Designing a minibinder against a carboxylesterase type B domain

The target was a carboxylesterase type B domain-containing protein from Archelosauria.

Target sequence: SKTGCWSPELAGKTEAGIVLAHRQMAYVPAVIDGVFIPKKPEELLAAKEFSTVPYIIGVNNNEYGWIIPSVRHVQFPSESVSVVADEYLGDTDDPAELRERFQDMMGDIIFVIPALQVSKYHRDSGAPLYFYEFQHRPSTFKDTKPDFVKADHGDEVGFVFGGPFLRSDATEEEKHLSRTIMKYWANFARNGNPNGEGLVEWPVYDLNDQYLELNLKQKKAEKLKGNRMEFWTKIFPEQVKKITEDRKEHSEL

Starting binder sequence: MKKKTNREIFIELINLFNEIEDAKLRIMDSLKKLDDPDSSITEEEVRKEILEFFDLMAEYYKILS

The two are predicted to dock like this:
Amino acid sequence: SKTGCWSPELAGKTEAGIVLAHRQMAYVPAVIDGVFIPKKPEELLAAKEFSTVPYIIGVNNNEYGWIIPSVRHVQFPSESVSVVADEYLGDTDDPAELRERFQDMMGDIIFVIPALQVSKYHRDSGAPLYFYEFQHRPSTFKDTKPDFVKADHGDEVGFVFGGPFLRSDATEEEKHLSRTIMKYWANFARNGNPNGEGLVEWPVYDLNDQYLELNLKQKKAEKLKGNRMEFWTKIFPEQVKKITEDRKEHSEL
Amino acid sequence: MKKKTNREIFIELINLFNEIEDAKLRIMDSLKKLDDPDSSITEEEVRKEILEFFDLMAEYYKILS
């Protein structure tokens, strides 16, 4: 617990504990620091300088695909089960679609919705934020992950550090993607802005929820998980509150 | 024999997730107690909790497959 490991006590105690839990919860390691952050994270939070630093934040399109990360504690209260099942489950009888929707729900709760919430908070504080969705399933996992897994939790990390150039089995498209990603990250580290010569424009995450799709070809996009954001921030709390009140009245008979 | 509906399976996955999280918390609590001289928890008990966690994870992957 005291040497590079998280613990329930640390994660639950302080705002600093929340920041440390975010790092251990694998909120995208898209924060570019060290070169442009002059103080320790704890000192930045105390001085509120945290909000003035530009950020790269992002998610993968199948965050709860195969690797089950050790993340913040999450549980579904019994009163929420029907609400989330109604939102995420359609009228499908296809087992593959059932699996996809469950994984989508879990990825949203643990990674995507929190990342978007933090992103809106940071954007509103005034410093630029650049948001991405990584969408490429690495070829190196072709035989070790089931075919239904897309860009799983952690799949983007190798591309940031040039992994495709270290393996003989990477495709030429993957090498190009890794080079592109390294250019974005290097530009960001130098200038606080990932954009540069020869790159598809990566827009600032603004009030239109603009972001970059990081696939073999990059593309600007808007409103990642827009309907799910509305569900989790507005609809879900209201419906769970109503169910809780109905159960309380019934149990007081 | 009645075939489970997709909704029943979806809810089963949610309940299984909750059980997995509870098992994780028990393991974390037990690991903390192993170093507590006032605690009677044993390494064998912690091992059994870990095996239970892996049994739950195996059930999760079985349903997903």

All structures and binding outcomes here were computed, and none was tested by experiment.

1. The binder bearing Y61D was predicted to engage the target less tightly than the reference, meaning the best design so far, here the starting sequence. Tyr61, in the binder's second helix, had lain against target Trp66 and hydrogen-bonded to its backbone. The short, charged aspartate only grazed target Ile67, so the loss of aromatic contact probably explained the decline in this setting.

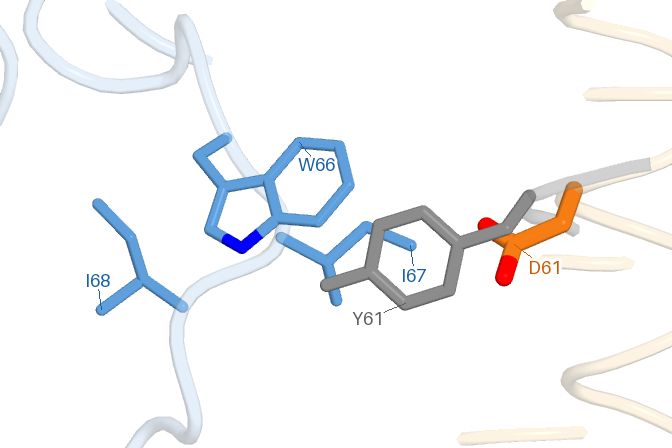
Y61D near target Trp66, Ile67 and Ile68, with the old side chain in gray, the new one in orange and target residues in blue. The close-ups each come from a single predicted structure, whose polar contacts are dashed; the text counts only contacts that most of the models share.

2. With L13M+N18Q+E21D, the modelled association with the target deteriorated. In the reference's first helix, Leu13 rested on target Phe102, Asn18 hydrogen-bonded to target Gln75 and the Phe76 backbone, and Glu21 bonded to target His73. Changing side-chain length can spoil such bonds, but the variant had no reliable pose in which to check this.

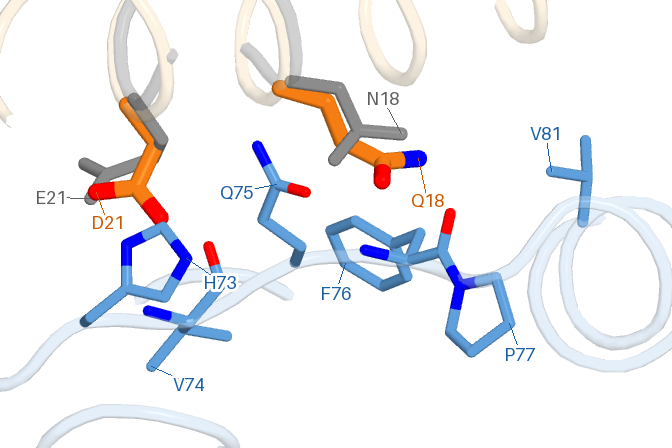
E21D and N18Q, laid onto the earlier pose, beside target residues 73 to 77 and Val81.

3. I9T+E21R+M57I against the reference was a tie in predicted binding. Binder Thr9 kept isoleucine's contact with target Leu98, while Ile57 in the second helix only brushed target Ile68, against which methionine had packed. Arg21 traded the bond to target His73 for bonds to the Arg72 and Val74 backbone, and binder Asn18 and Asp22 lost their bonds to target Gln75. Gains and losses may have cancelled.

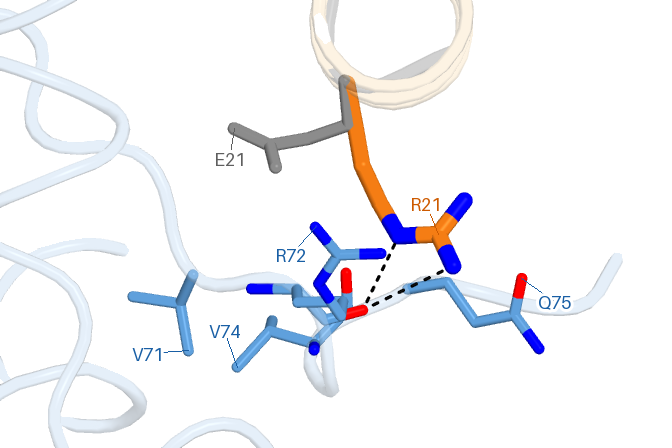
E21R near target Val71, Arg72, Val74 and Gln75, with the old binder laid onto the new pose.

4. The N6F+F10M+I14L variant was computed to be severely detrimental, and it gave no dependable pose. All three sites lay in the first helix. Asn6 had hydrogen-bonded to the backbone of target Thr92, which a phenylalanine side chain cannot do. Phe10 had sat among target Ala85, Leu89, Leu98, Arg101, Phe102 and Met105, with Ile14 nearby on target Phe76, Val81 and Met105. The damage could not be assigned to one mutation.

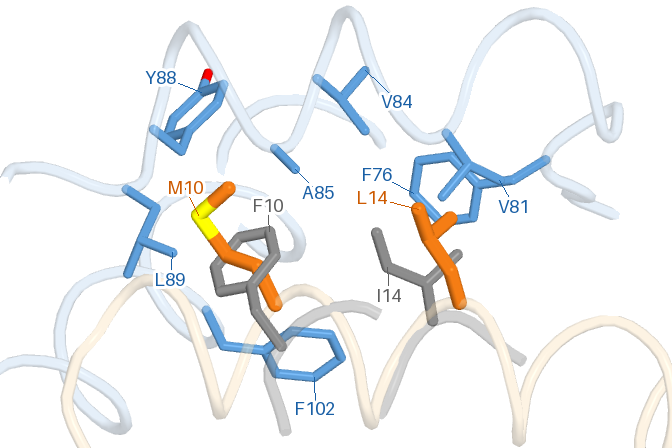
F10M and I14L, laid onto the earlier pose, among target Phe76, Val81, Ala85, Leu89 and Phe102.

5. With E21S, the binder appeared in the model to bind just as tightly. Serine gave up the hydrogen bond to target His73 and made one to the Val74 backbone, while binder Lys24 gained a bond to target Ser70. This target loop apparently did not require a negative charge at binder position 21. The reference stayed unchanged.

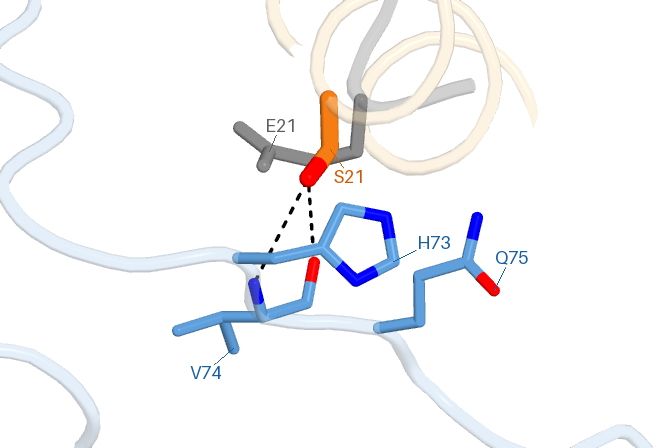
E21S beside target His73, Val74 and Gln75.

6. The binder bearing F10M+E21Y+Y61F was predicted to engage the target far less tightly than the reference. It could not be placed with confidence. The mutations removed the ring of binder Phe10, the carboxylate of Glu21 and the hydroxyl of Tyr61. Sharing F10M with design 4 made that mutation a suspect, though it was never tested alone.

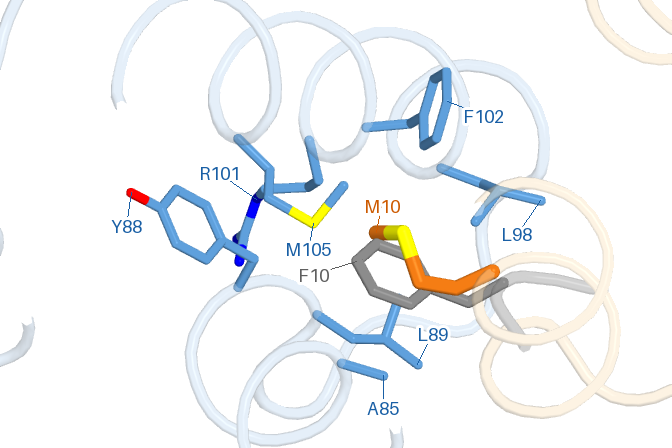
F10M among target Ala85, Leu89, Leu98, Phe102 and Met105.

7. With F10V, the computed association deteriorated sharply, and no reliable pose emerged. This mutation isolated binder position 10. Valine is hydrophobic but probably too short to fill the pocket between target Ala85, Leu98 and Phe102. Together with the methionine variants, the result suggested a need for a broad aromatic ring.

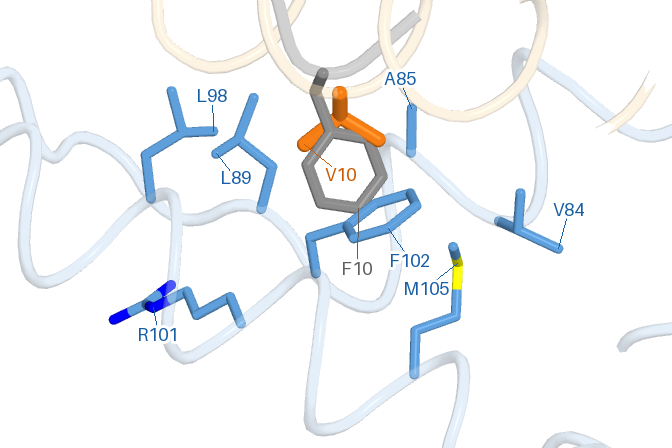
F10V, laid onto the earlier pose, near target Ala85, Leu89, Leu98, Phe102 and Met105.

8. R7K against the reference left the predicted advantage with the reference. Arg7, in the binder's first helix, had formed a salt bridge with target Asp86 and leaned on Leu89. Lysine keeps the charge but lacks the flat guanidinium group, which can donate paired hydrogen bonds to a carboxylate. That geometry may have mattered, although the variant's pose was too uncertain to tell.

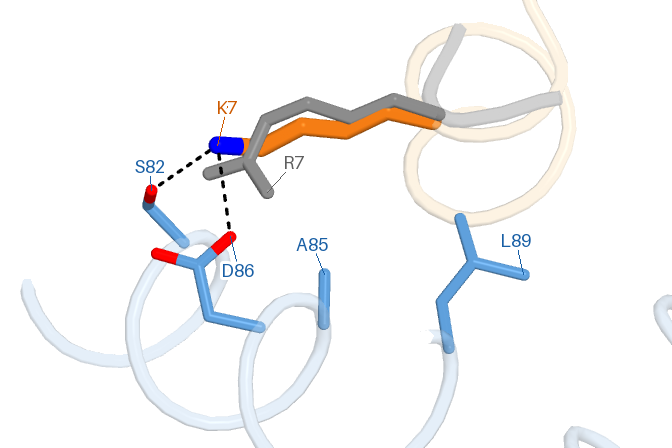
R7K near target Ser82, Ala85, Asp86 and Leu89.

9. The L13S variant was modelled as strongly detrimental and had no trustworthy pose. Binder Leu13 had covered target Phe102 at the edge of the hydrophobic patch. A small polar serine would be expected to leave that ring exposed, and it might also have destabilized the binder's helix.

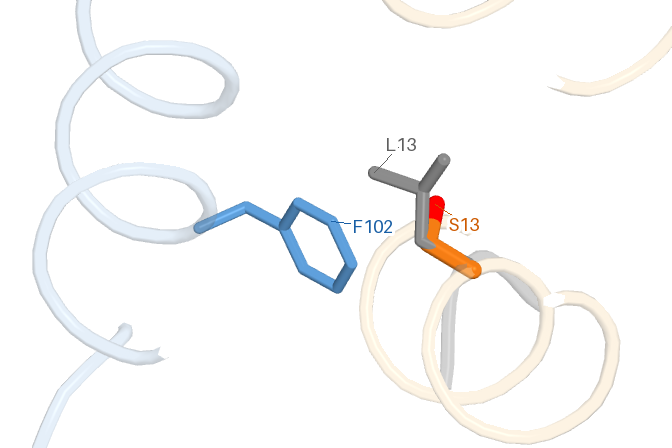
L13S beside target Phe102.

10. With N6Q+I14L+D22S, the binder was predicted to bind less tightly. The mutations lengthened binder Asn6, which had bonded to target Thr92, moved the branch point of Ile14, and removed the Asp22 carboxylate that had bonded to target Gln75. With no dependable pose, the cause remained open. None of the mutations so far was carried forward.

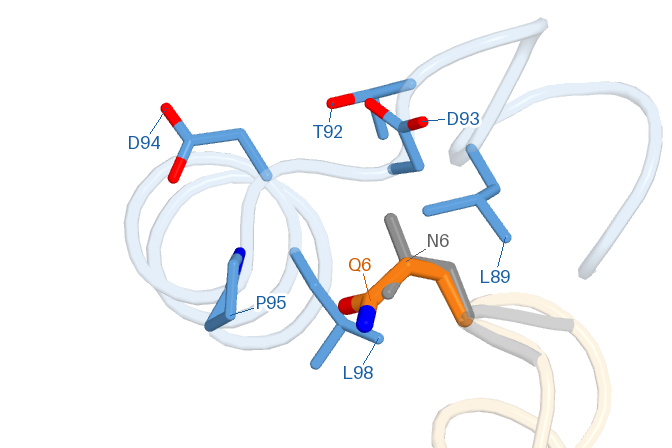
N6Q near target Leu89, Thr92, Asp93 and Leu98.

11. The binder bearing F17I was predicted to engage the target more tightly than the reference, and replaced it. Phe17, midway along the first helix, had packed against target Val74, Phe76 and Met106. Isoleucine kept the last two and met Phe102 in place of Val74, while binder Leu64 gained contact with target Trp66. An aliphatic side chain may have fitted between the target's rings more easily than another ring did.

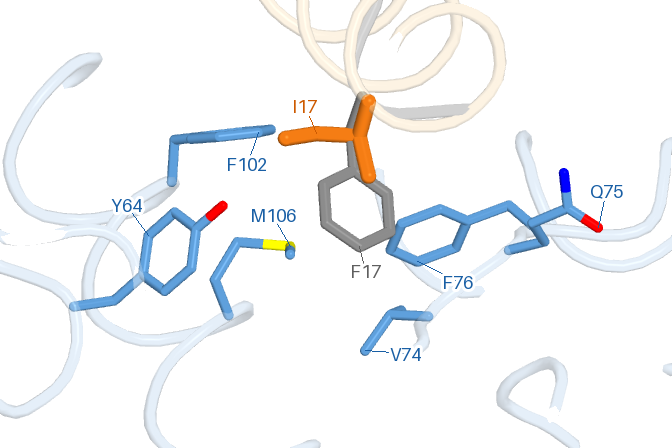
F17I among target Tyr64, Val74, Phe76, Phe102 and Met106.

12. With E21Q+Y61D+S65N, the modelled association weakened. Binder Gln21 kept the bond to target His73 and added bonds to the Pro69 and Arg72 backbone, while terminal Asn65, like serine, barely met the target. Asp61 lost tyrosine's hold on target Trp66 and Ile68, and neighboring binder Tyr60 and Leu64 also lost contacts there. As in design 1, loosening this end of the second helix was a plausible cause.

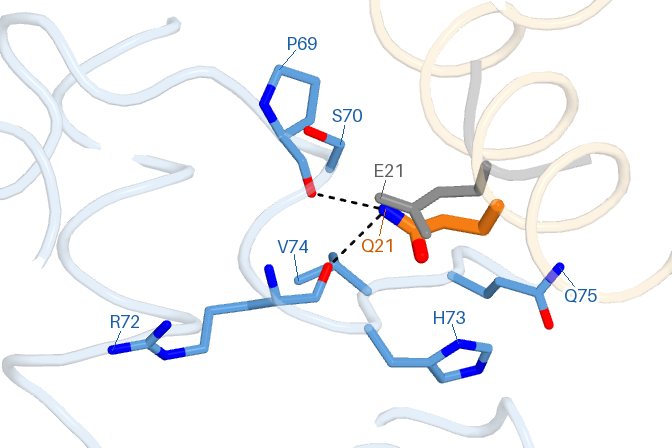
E21Q beside target Pro69, Arg72, His73 and Gln75.

13. I14M+N15Y+F54Y against the reference gave the predicted advantage to the variant, which was carried forward. Binder Met14 kept isoleucine's contacts with target Phe76, Val81 and Met105 and also reached Val84. Tyr15 lay against target Val81, where asparagine had made no lasting contact. Position 54, in the second helix, had no steady target contact before or after. Wider coverage of the hydrophobic patch probably helped, though no mutation was isolated.

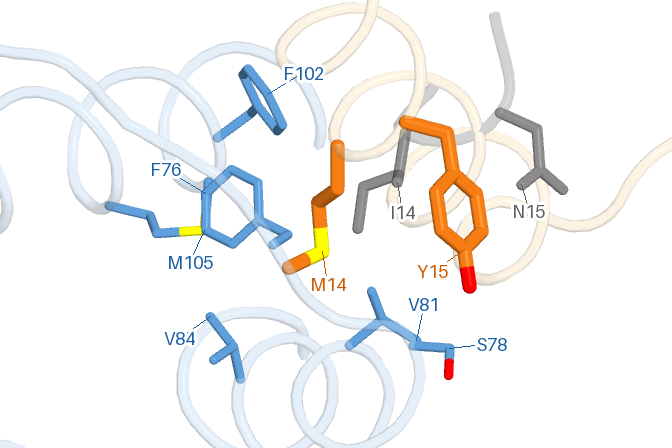
I14M and N15Y near target Phe76, Val81, Val84 and Met105.

14. The E21S+M28D+R47A variant was computed to be beneficial and became the reference. Binder Ser21 hydrogen-bonded to the backbone of target Val71 and Val74 instead of to His73. Two positions previously without steady contact joined the interface: Asp28 in the first helix formed a salt bridge with target Arg72, and Ala47 in the second packed against target Glu15 and Ile18. Because E21S alone had been neutral in an earlier background, these additions were the likelier contributors.

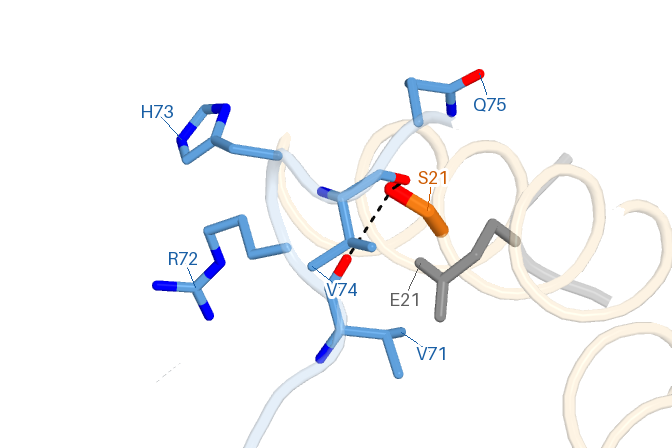
E21S beside target Val71, Arg72, His73, Val74 and Gln75.

15. With I17V+I27V+L64M, the binder appeared in the model to bind about as tightly, and the reference stood. The smaller binder Val17 still touched target Val74, Phe76, Phe102 and Met106, and Val27 still touched target His22. Met64, near the binder's end, lost leucine's backbone hydrogen bond to target Arg99 but spread onto Phe102 and Gln103. These conservative exchanges largely preserved the packing.

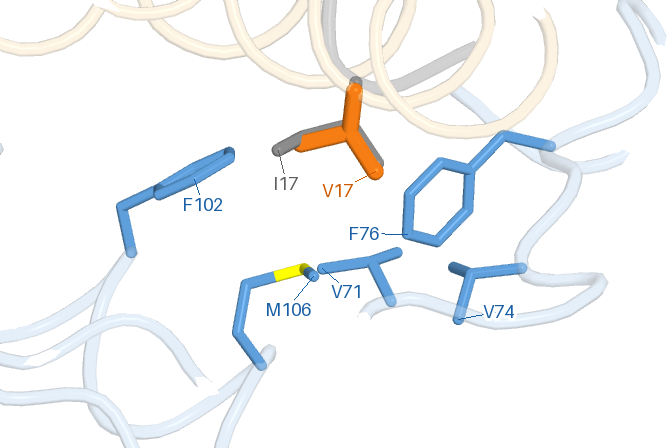
I17V among target Val71, Val74, Phe76, Phe102 and Met106.

16. The binder bearing I17M was predicted to engage the target as tightly as the reference did, and was not retained. Methionine kept target Phe102 and Met106 but exchanged Val74 and Phe76 for Tyr64. Binder position 17 therefore seemed to accept several aliphatic shapes, with or without branching.

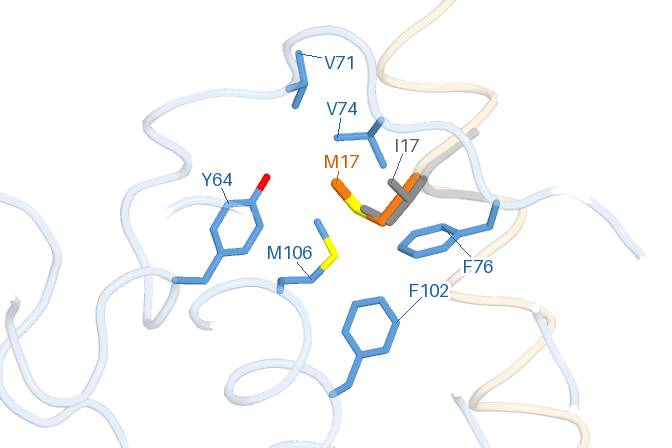
I17M among target Tyr64, Val74, Phe76, Phe102 and Met106.

17. With Y61D, the computed association improved, and the variant became the reference. Binder Asp61 again lost tyrosine's contacts with target Trp66 and Ile68, and only skimmed target Lys2 and Trp6, while binder Met14 gained target Phe102. These local changes did not explain the reversal from design 1. The second helix had since acquired contacts elsewhere and may no longer have depended on the tyrosine.

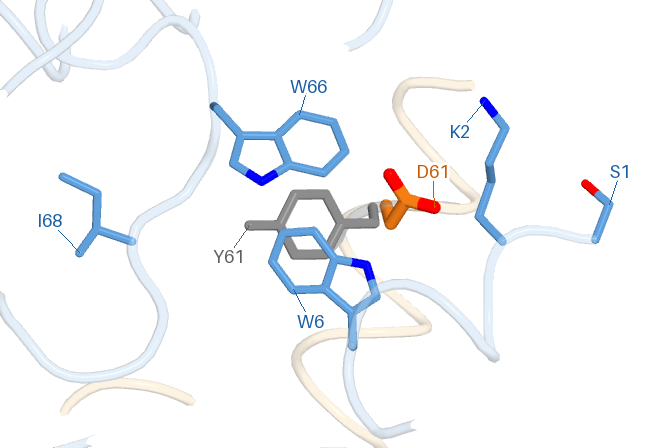
Y61D near target Lys2, Trp6, Trp66 and Ile68.

Design 17 was the best overall, with a confidently modelled interface and much stronger predicted binding than the start. It carried I14M+N15Y+F17I+E21S+M28D+R47A+F54Y+Y61D.

Final binder sequence: MKKKTNREIFIELMYLINEISDAKLRIDDSLKKLDDPDSSITEEEVAKEILEFYDLMAEYDKILS

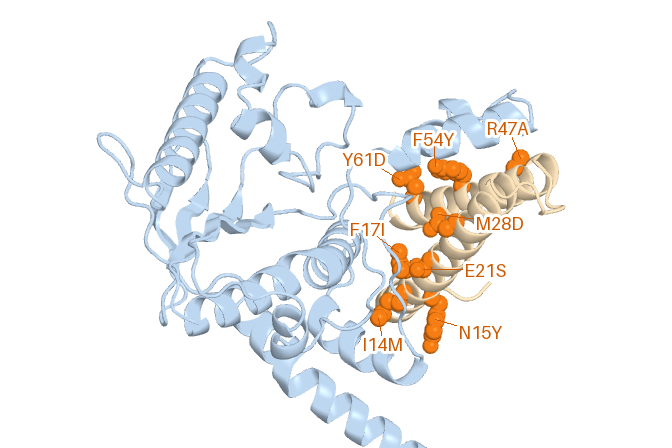
The whole final complex, with the target in pale blue, the binder in pale orange and side chains that differ from the start as orange spheres.

The predictions favored a first helix that covered the target's hydrophobic patch around Phe76, Val81, Leu98 and Phe102. This called for phenylalanine at binder position 10, leucine at 13 and an aliphatic residue at 17, with Met14 and Tyr15 favored in combination. Polar contacts flanked this core: binder Arg7 paired with target Asp86, Asn6 with the Thr92 backbone, and Asn18 and Asp22 with Gln75. Binder position 21 tolerated different polar side chains able to bond to the adjoining target loop.

In the final model, the second helix supplied another, mostly hydrophobic surface. Binder Ala47 and Ile50 lay against target Ile18, Tyr54 now reached target Trp6, Leu10 and Met25, and Tyr60 met target Ile67 and Phe102. The Asp28 salt bridge did not persist, whereas binder Asp35 paired with target Arg23.

The predictions argued against losing the ring at binder position 10, placing a small polar residue at 13, or treating lysine as equivalent to Arg7. Position 61 depended on context: tyrosine was favored at the start, and aspartate only after the rest of the interface had changed.